Q: The target is an Archease domain-containing protein from Magnetobacterium.

Target sequence: MSGYEEIDIAGDIGLKIYGSNLEELFANAAVGLYSFITDADDLRDTTSITVDVTEETTPRLLVAWLNELIYRFDVDDFIGKTVAITDIDDQHIRAELTGEPFDLQRHQRGILVKAATYHRLNIERQGQQLIATVICDV

Starting minibinder: SKEIIELMAYILERMINKIAYIKARDYVEKKYGEDYEGMNEKMQALFYEYYDKLKAYLSKKNPIFKMLLSR

The two are predicted to dock like this:
């Protein structure tokens, strides 16, 4: 069962993200982002990075989380395979991601994501699950 | 071939994006005296304004990029 759905709005792309708690929601958001960037079928765990992000609200934290991952891809070529969240609350996430540098000989080219944005940004609880919407500029 | 042109355009865009990102982040951090990761909405808006301008500038100044994307 997928923890996210891709959405397409007027030439931009987005994610509808599901989770039973914040940890699952943020892990699924990262997986969704990387699914835009490349096909994940043949990723290796040769490299590890630590991400530590703080924001004033949880929706803003989600945007900052994704933008840090975009930064690590843009600057360091990093593609995450596995997300291990070591600390999370409404204003803070610390995670270790394992994966590898993007390699044009092994990985399929995907979408170059410019940014996660505040457009239509929303996190709400429906029953026992959290649902988030994030629109990305490309 | 078309596939080679598309690959070269992708690589070039990746290089331009990286340069623009690093320079825009540095610009915003210097202007506000704060780390980008603690960024408020105003800093983020300035970051993307500067990033977009840098990308446009770098794209226009690079004849290989202009050649690859104009065809």
């Amino acid at each position: 069962m997928s923890g996210y759905e891709e959405i397409d709005i007027a030439g931009d792309i987005g994610l509808k993200i599901y989770g039973s708690n914040l940890e699952e929601l943020f892990a699924n958001a990262a997986v969704g982002l990387y699914s835009f960037i490349t096909d994940a079928d043949d990723l290796r765990d040769t490299t590890s990075i630590t991400v530590d992000v703080t924001e004033e609200t949880t929706p803003r934290l989600l945007v900052a989380w994704l933008n840090e991952l975009i930064y690590r891809f843009d600057v360091d070529d990093f593609i995450g395979k596995t997300v291990a969240i070591t600390d999370i609350d409404d204003q803070h996430i610390r995670a270790e991601l394992t994966g590898e540098p993007f390699d044009l000989q092994r990985h399929q080219r995907g979408i170059l994501v410019k940014a996660a944005t505040y457009h239509r940004l929303n996190i709400e609880r429906q029953g026992q699950q959290l649902i988030a919407t994030v629109i990305c500029d490309v | 071939s078309k596939e080679i042109i598309e690959l070269m355009a992708y690589i070039l865009e990746r290089m331009i994006n990286k340069i623009a990102y690093i320079k825009a982040r540095d610009y915003v951090e210097k202007k506000y005296g704060e780390d980008y990761e603690g960024m408020n909405e105003k800093m983020q808006a300035l970051f993307y304004e500067y990033y977009d301008k840098l990308k446009a500038y770098l794209s226009k100044k690079n004849p290989i990029f202009k050649m690859l994307l104009s065809r």

A: All structures and binding effects here, however plausible, are computed rather than measured.

Q: In what direction, if any, would Y10W/K18E move binding?

A: Sharply downward, by prediction. In the starting binder, Y10 rests against target F102, L104, R109 and L112, while K18 touches target D74 and hydrogen-bonds to the V75 backbone. The mutant has no reliable placement. Glutamate may be repelled by D74, or tryptophan may be too bulky.

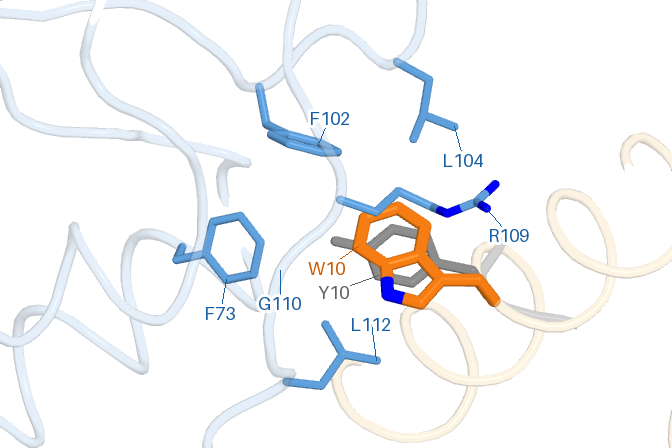
Y10W overlaid on the earlier pose near F102, L104, R109 and L112, with the old side chain gray, the new orange and target residues blue. Dashes in these pictures mark polar contacts in a single prediction; the text follows the consensus of the predictions, so the two can differ.

Q: Does K18L/E37Y favour or disfavour binding?

A: It strongly disfavours predicted binding, leaving no dependable pose. Tyrosine removes a like-charge pairing with target E68, but leucine cannot make K18's side-chain hydrogen bond. That loss is a plausible cause, though untested alone.

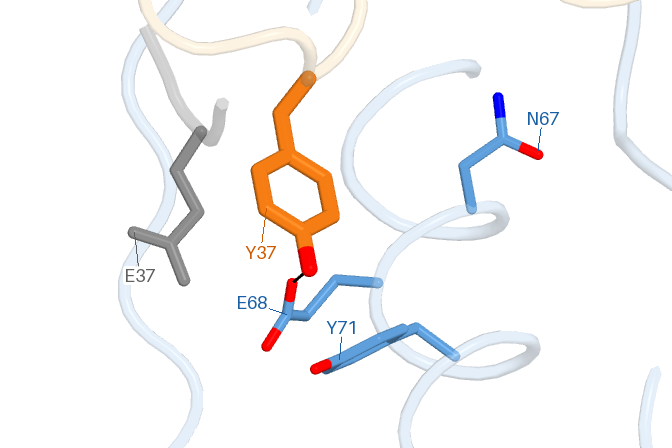
E37Y with target N67, E68 and Y71.

Q: Does R14M improve recognition of the target?

A: No, modelled recognition worsens greatly. R14 lies against target F73 and L112, hydrogen-bonds to the F73 backbone and forms a salt bridge with D77. Methionine can make neither polar link, which may be why no convincing complex emerges.

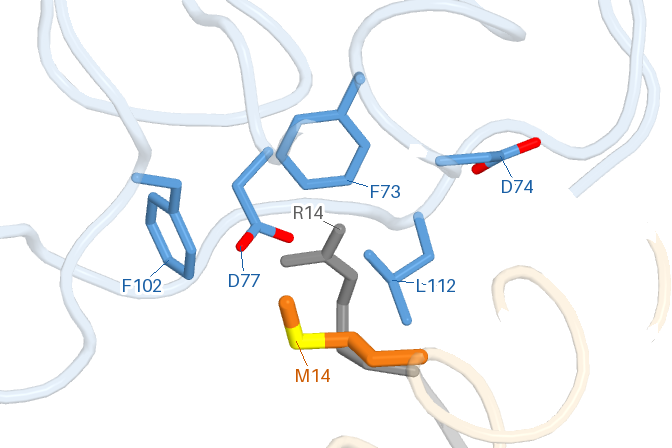
R14M with target F73, D77 and L112.

Q: Is R14F/E37M likely to hurt the interaction?

A: Yes, badly, and the predicted placement is again uncertain. A second nonpolar residue at 14 suggests that this spot beside target D77 prefers a polar tip, although E37M may contribute.

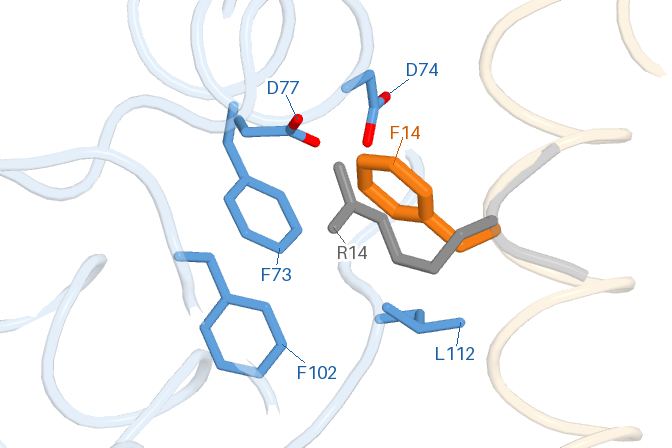
R14F overlaid on the earlier pose near target F73, D77 and L112.

Q: Should I prioritize I22V/E41V?

A: No, expected binding falls. The shorter V22 loses I22's contact with target V75. V41 gives up a salt bridge to target R60 and packing on Y118, and only grazes T54. The binder shifts, and its K18 pairs with target D77, apparently without making up the losses.

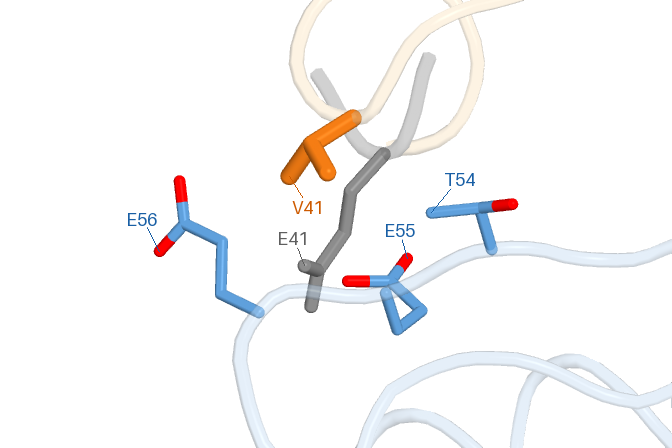
E41V near target T54, E55 and E56, with the old binder overlaid on the new pose.

Q: Which way would Y21K move binding?

A: Strongly upward in the prediction, making this mutant the incumbent. Lysine keeps tyrosine's packing against target Y71 and D74, trades a hydrogen bond to the N67 backbone for one to the K114 backbone, and adds a salt bridge with D74. Binder Y48 now bonds to target N67. Lysine's hydrocarbon stem and charged tip seem well matched to an aromatic ring beside an acid.

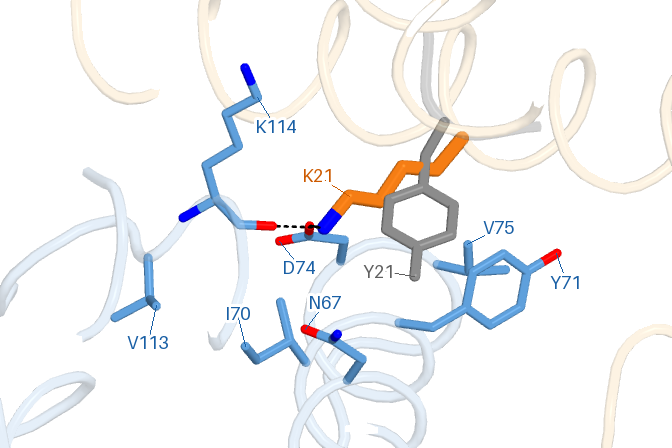
Y21K with target N67, Y71, D74 and K114.

Q: Does G38S/Q44R favour or disfavour binding?

A: Neither, by prediction, so the incumbent stays. Position 38 has little contact either way. R44 exchanges a hydrogen bond to target Y118 for one to the T54 backbone and a salt bridge with E55. Meanwhile, binder K21 loses its backbone bond and R25 its salt bridge to target E68, so gains and losses may cancel.

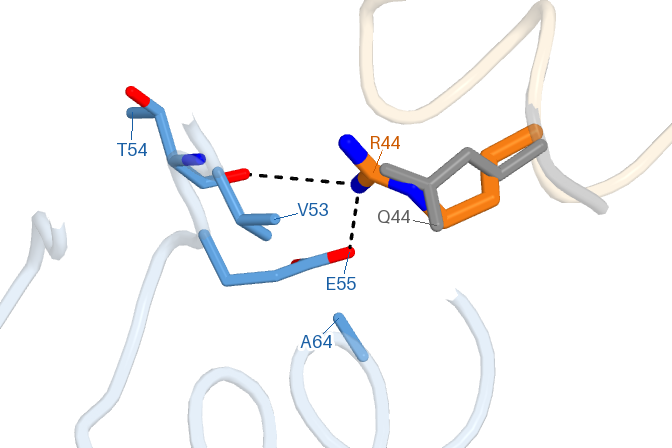
Q44R near target T54, E55 and A64, with the old binder overlaid on the new pose.

Q: Does I22M improve recognition?

A: No, computed recognition is about the same, and I22 stays. Methionine covers target V75 as isoleucine does, suggesting that either hydrophobic side chain reaches far enough.

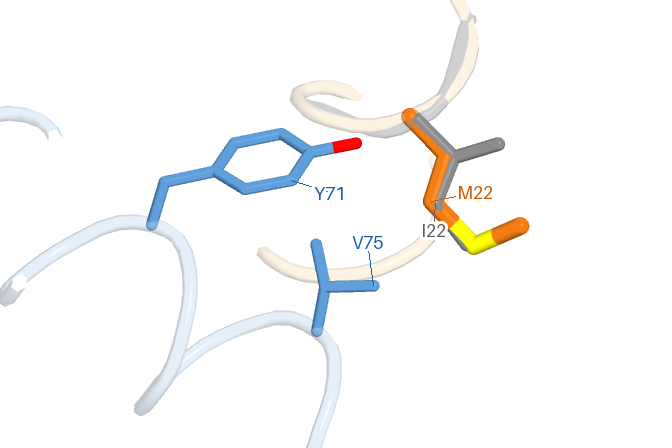
I22M with target Y71 and V75.

Q: Would Y10L/K21Q hurt the interaction?

A: Yes, severely in the model, with no trustworthy pose. Leucine offers less surface to the target patch around F102 and L112, and neutral glutamine cannot form the D74 salt bridge. Either could be responsible.

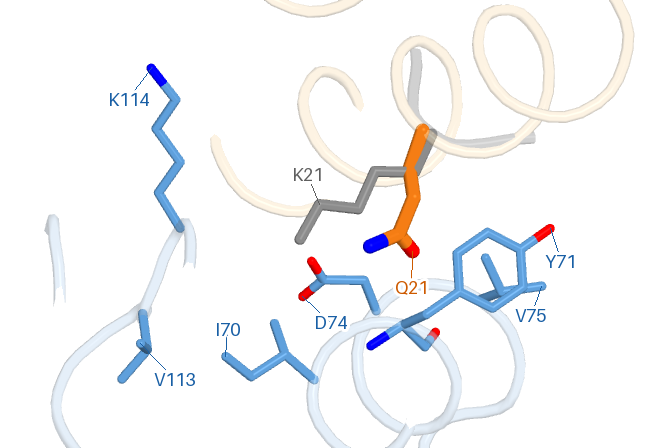
K21Q overlaid on the earlier pose near target Y71, D74 and K114.

Q: Is K21H/D52Y worth prioritizing?

A: No, predicted binding falls. H21 still touches target Y71 and D74, but a hydrogen bond replaces the salt bridge, and the K114 backbone bond disappears. Binder Y52 packs against target K114 and bonds to D137, sacrificing aspartate's salt bridge to K114. Losing two charge pairs probably outweighs the new contacts.

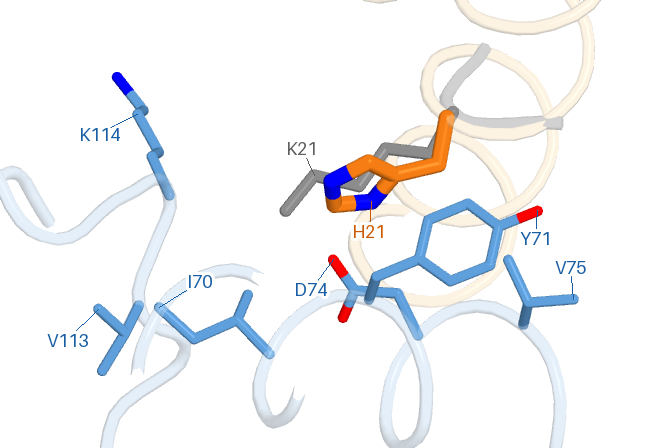
K21H with target Y71, D74 and K114.

Q: Where would R14Q/D35N take binding?

A: Upward, by prediction, and both substitutions enter the incumbent. Q14 keeps only the contact with target L112, while position 35 has no lasting target contact before or after. Binder F47 gains packing on target K114, and binder E37 reaches target D52, but the contacts don't readily explain the improvement. Arginine is evidently dispensable at 14 in this background, which already carries K21.

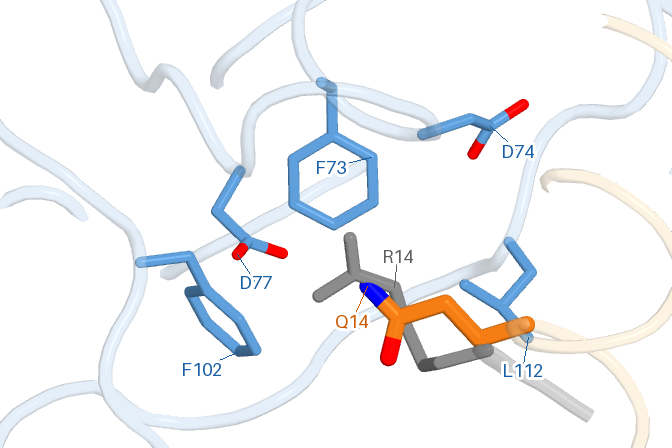
R14Q with target F73, D77 and L112.

Q: Does Q14R/E37G favour or disfavour binding?

A: Neither, as modelled, so the incumbent stands. Arginine recovers its links to target F73 and D77. Glycine loses E37's salt bridge to target R72 and bond to the target D52 backbone, but also its unfavourable closeness to E68. These effects may offset one another.

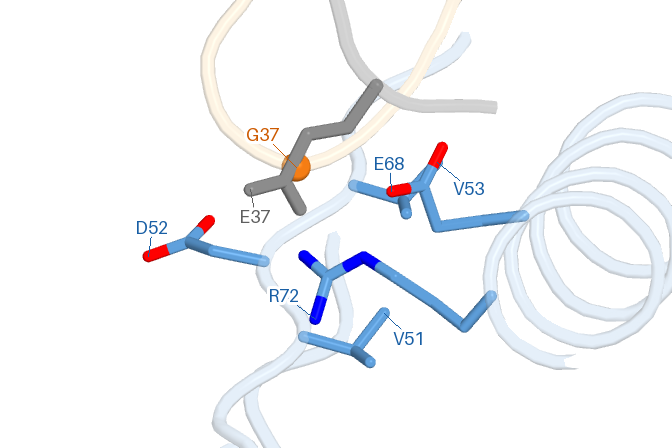
E37G with target D52, E68 and R72.

Q: Does K21R improve recognition?

A: No, predicted recognition worsens. Arginine keeps lysine's contacts and even adds a hydrogen bond to the target V113 backbone. However, binder F47 loses target K114, and binder Y48 loses target D137. The larger tip may unsettle the second helix, so charge alone seems insufficient.

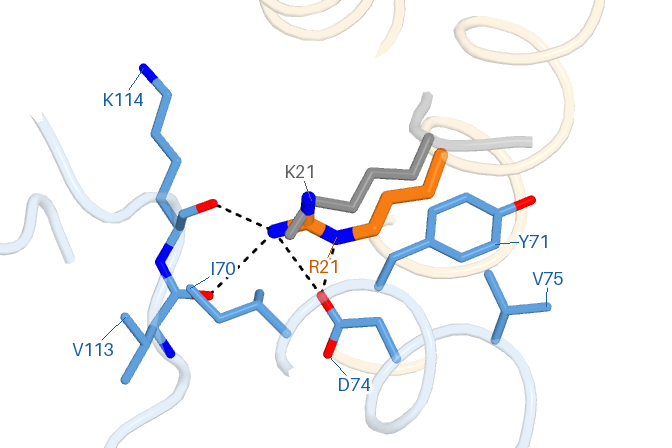
K21R with target Y71, D74, V113 and K114.

Q: Is L7G/E37D likely to hurt the interaction?

A: Yes, the expected loss is large, and no pose is well supported. Glycine removes L7's packing against target R109 and tends to destabilize helices. Aspartate keeps the negative charge at 37, but may be too short for glutamate's bonds.

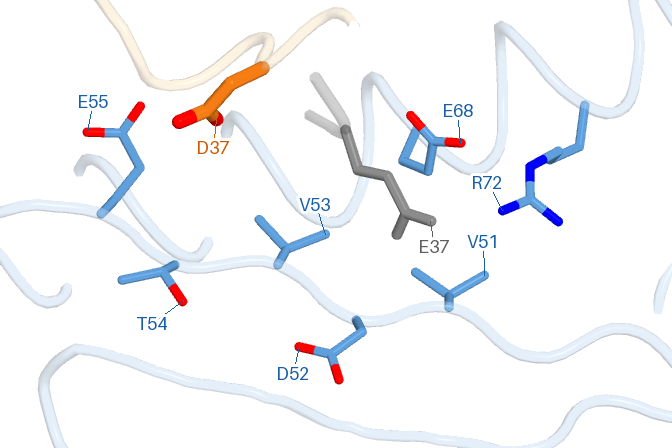
E37D overlaid on the earlier pose near target D52, E68 and R72.

Q: Should I prioritize N17F/E37K?

A: Yes, predicted binding rises, and this becomes the incumbent. N17 only brushes target D74, L112 and K114, whereas phenylalanine packs against all three. K37 leaves the neighbourhood of target E68 and R72 to lie along T54, E55 and E56 and hydrogen-bond to Q91. A filled gap and a positive charge near acids could both help; their shares are unknown.

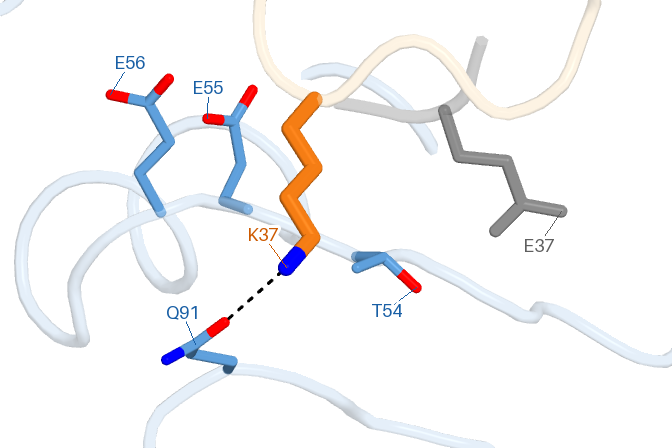
E37K near target T54, E55, E56 and Q91, with the old binder overlaid on the new pose.

Q: In what direction would E3Y/K21F move binding?

A: Steeply downward in the prediction, with no credible pose. Binder E3 hardly reaches target R109, so the likelier cause is F21, which can supply neither the D74 salt bridge nor the bond to the K114 backbone.

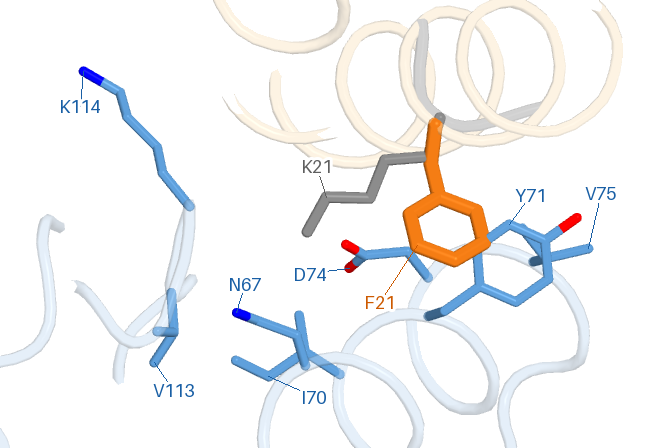
K21F overlaid on the earlier pose near target Y71, D74 and K114.

Q: Which design is best overall?

A: The one carrying R14Q/N17F/Y21K/D35N/E37K, with a confidently modelled interface and much better predicted binding than the start.

Final sequence: SKEIIELMAYILEQMIFKIAKIKARDYVEKKYGENYKGMNEKMQALFYEYYDKLKAYLSKKNPIFKMLLSR

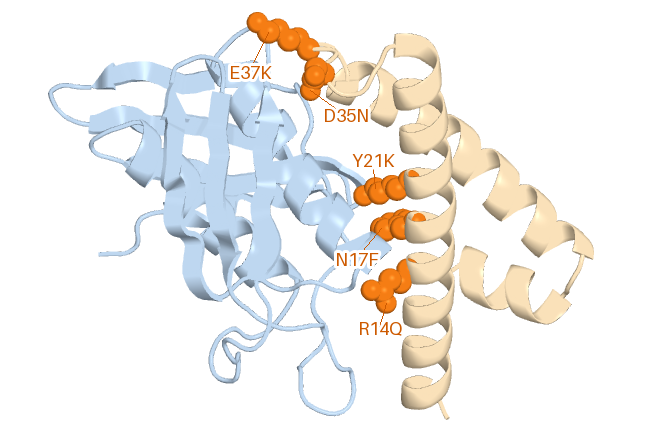
The final complex, with the target pale blue, the binder pale orange and side chains that differ from the start as orange spheres.

Q: What does this target want from a binder?

A: The predictions most clearly favour lysine at binder position 21, spanning target Y71, D74 and the K114 backbone. Along the first helix, they favour L7 and Y10 against the target patch around L104, R109 and L112, glutamine or arginine at 14, K18 at the V75 backbone, and isoleucine or methionine at 22. F17 and the loop's K37 are favoured as a pair.

In the final model, binder R25 and E41 form salt bridges with target E68 and R60, while binder F47, Y48 and Y51 gather around target K114.

The predictions argue against nonpolar residues at 14 and against replacing K21, even with arginine. Glycine at 7, valines at 22 and 41, and changes at 10 or 18 also look risky, though those appear only in double mutants.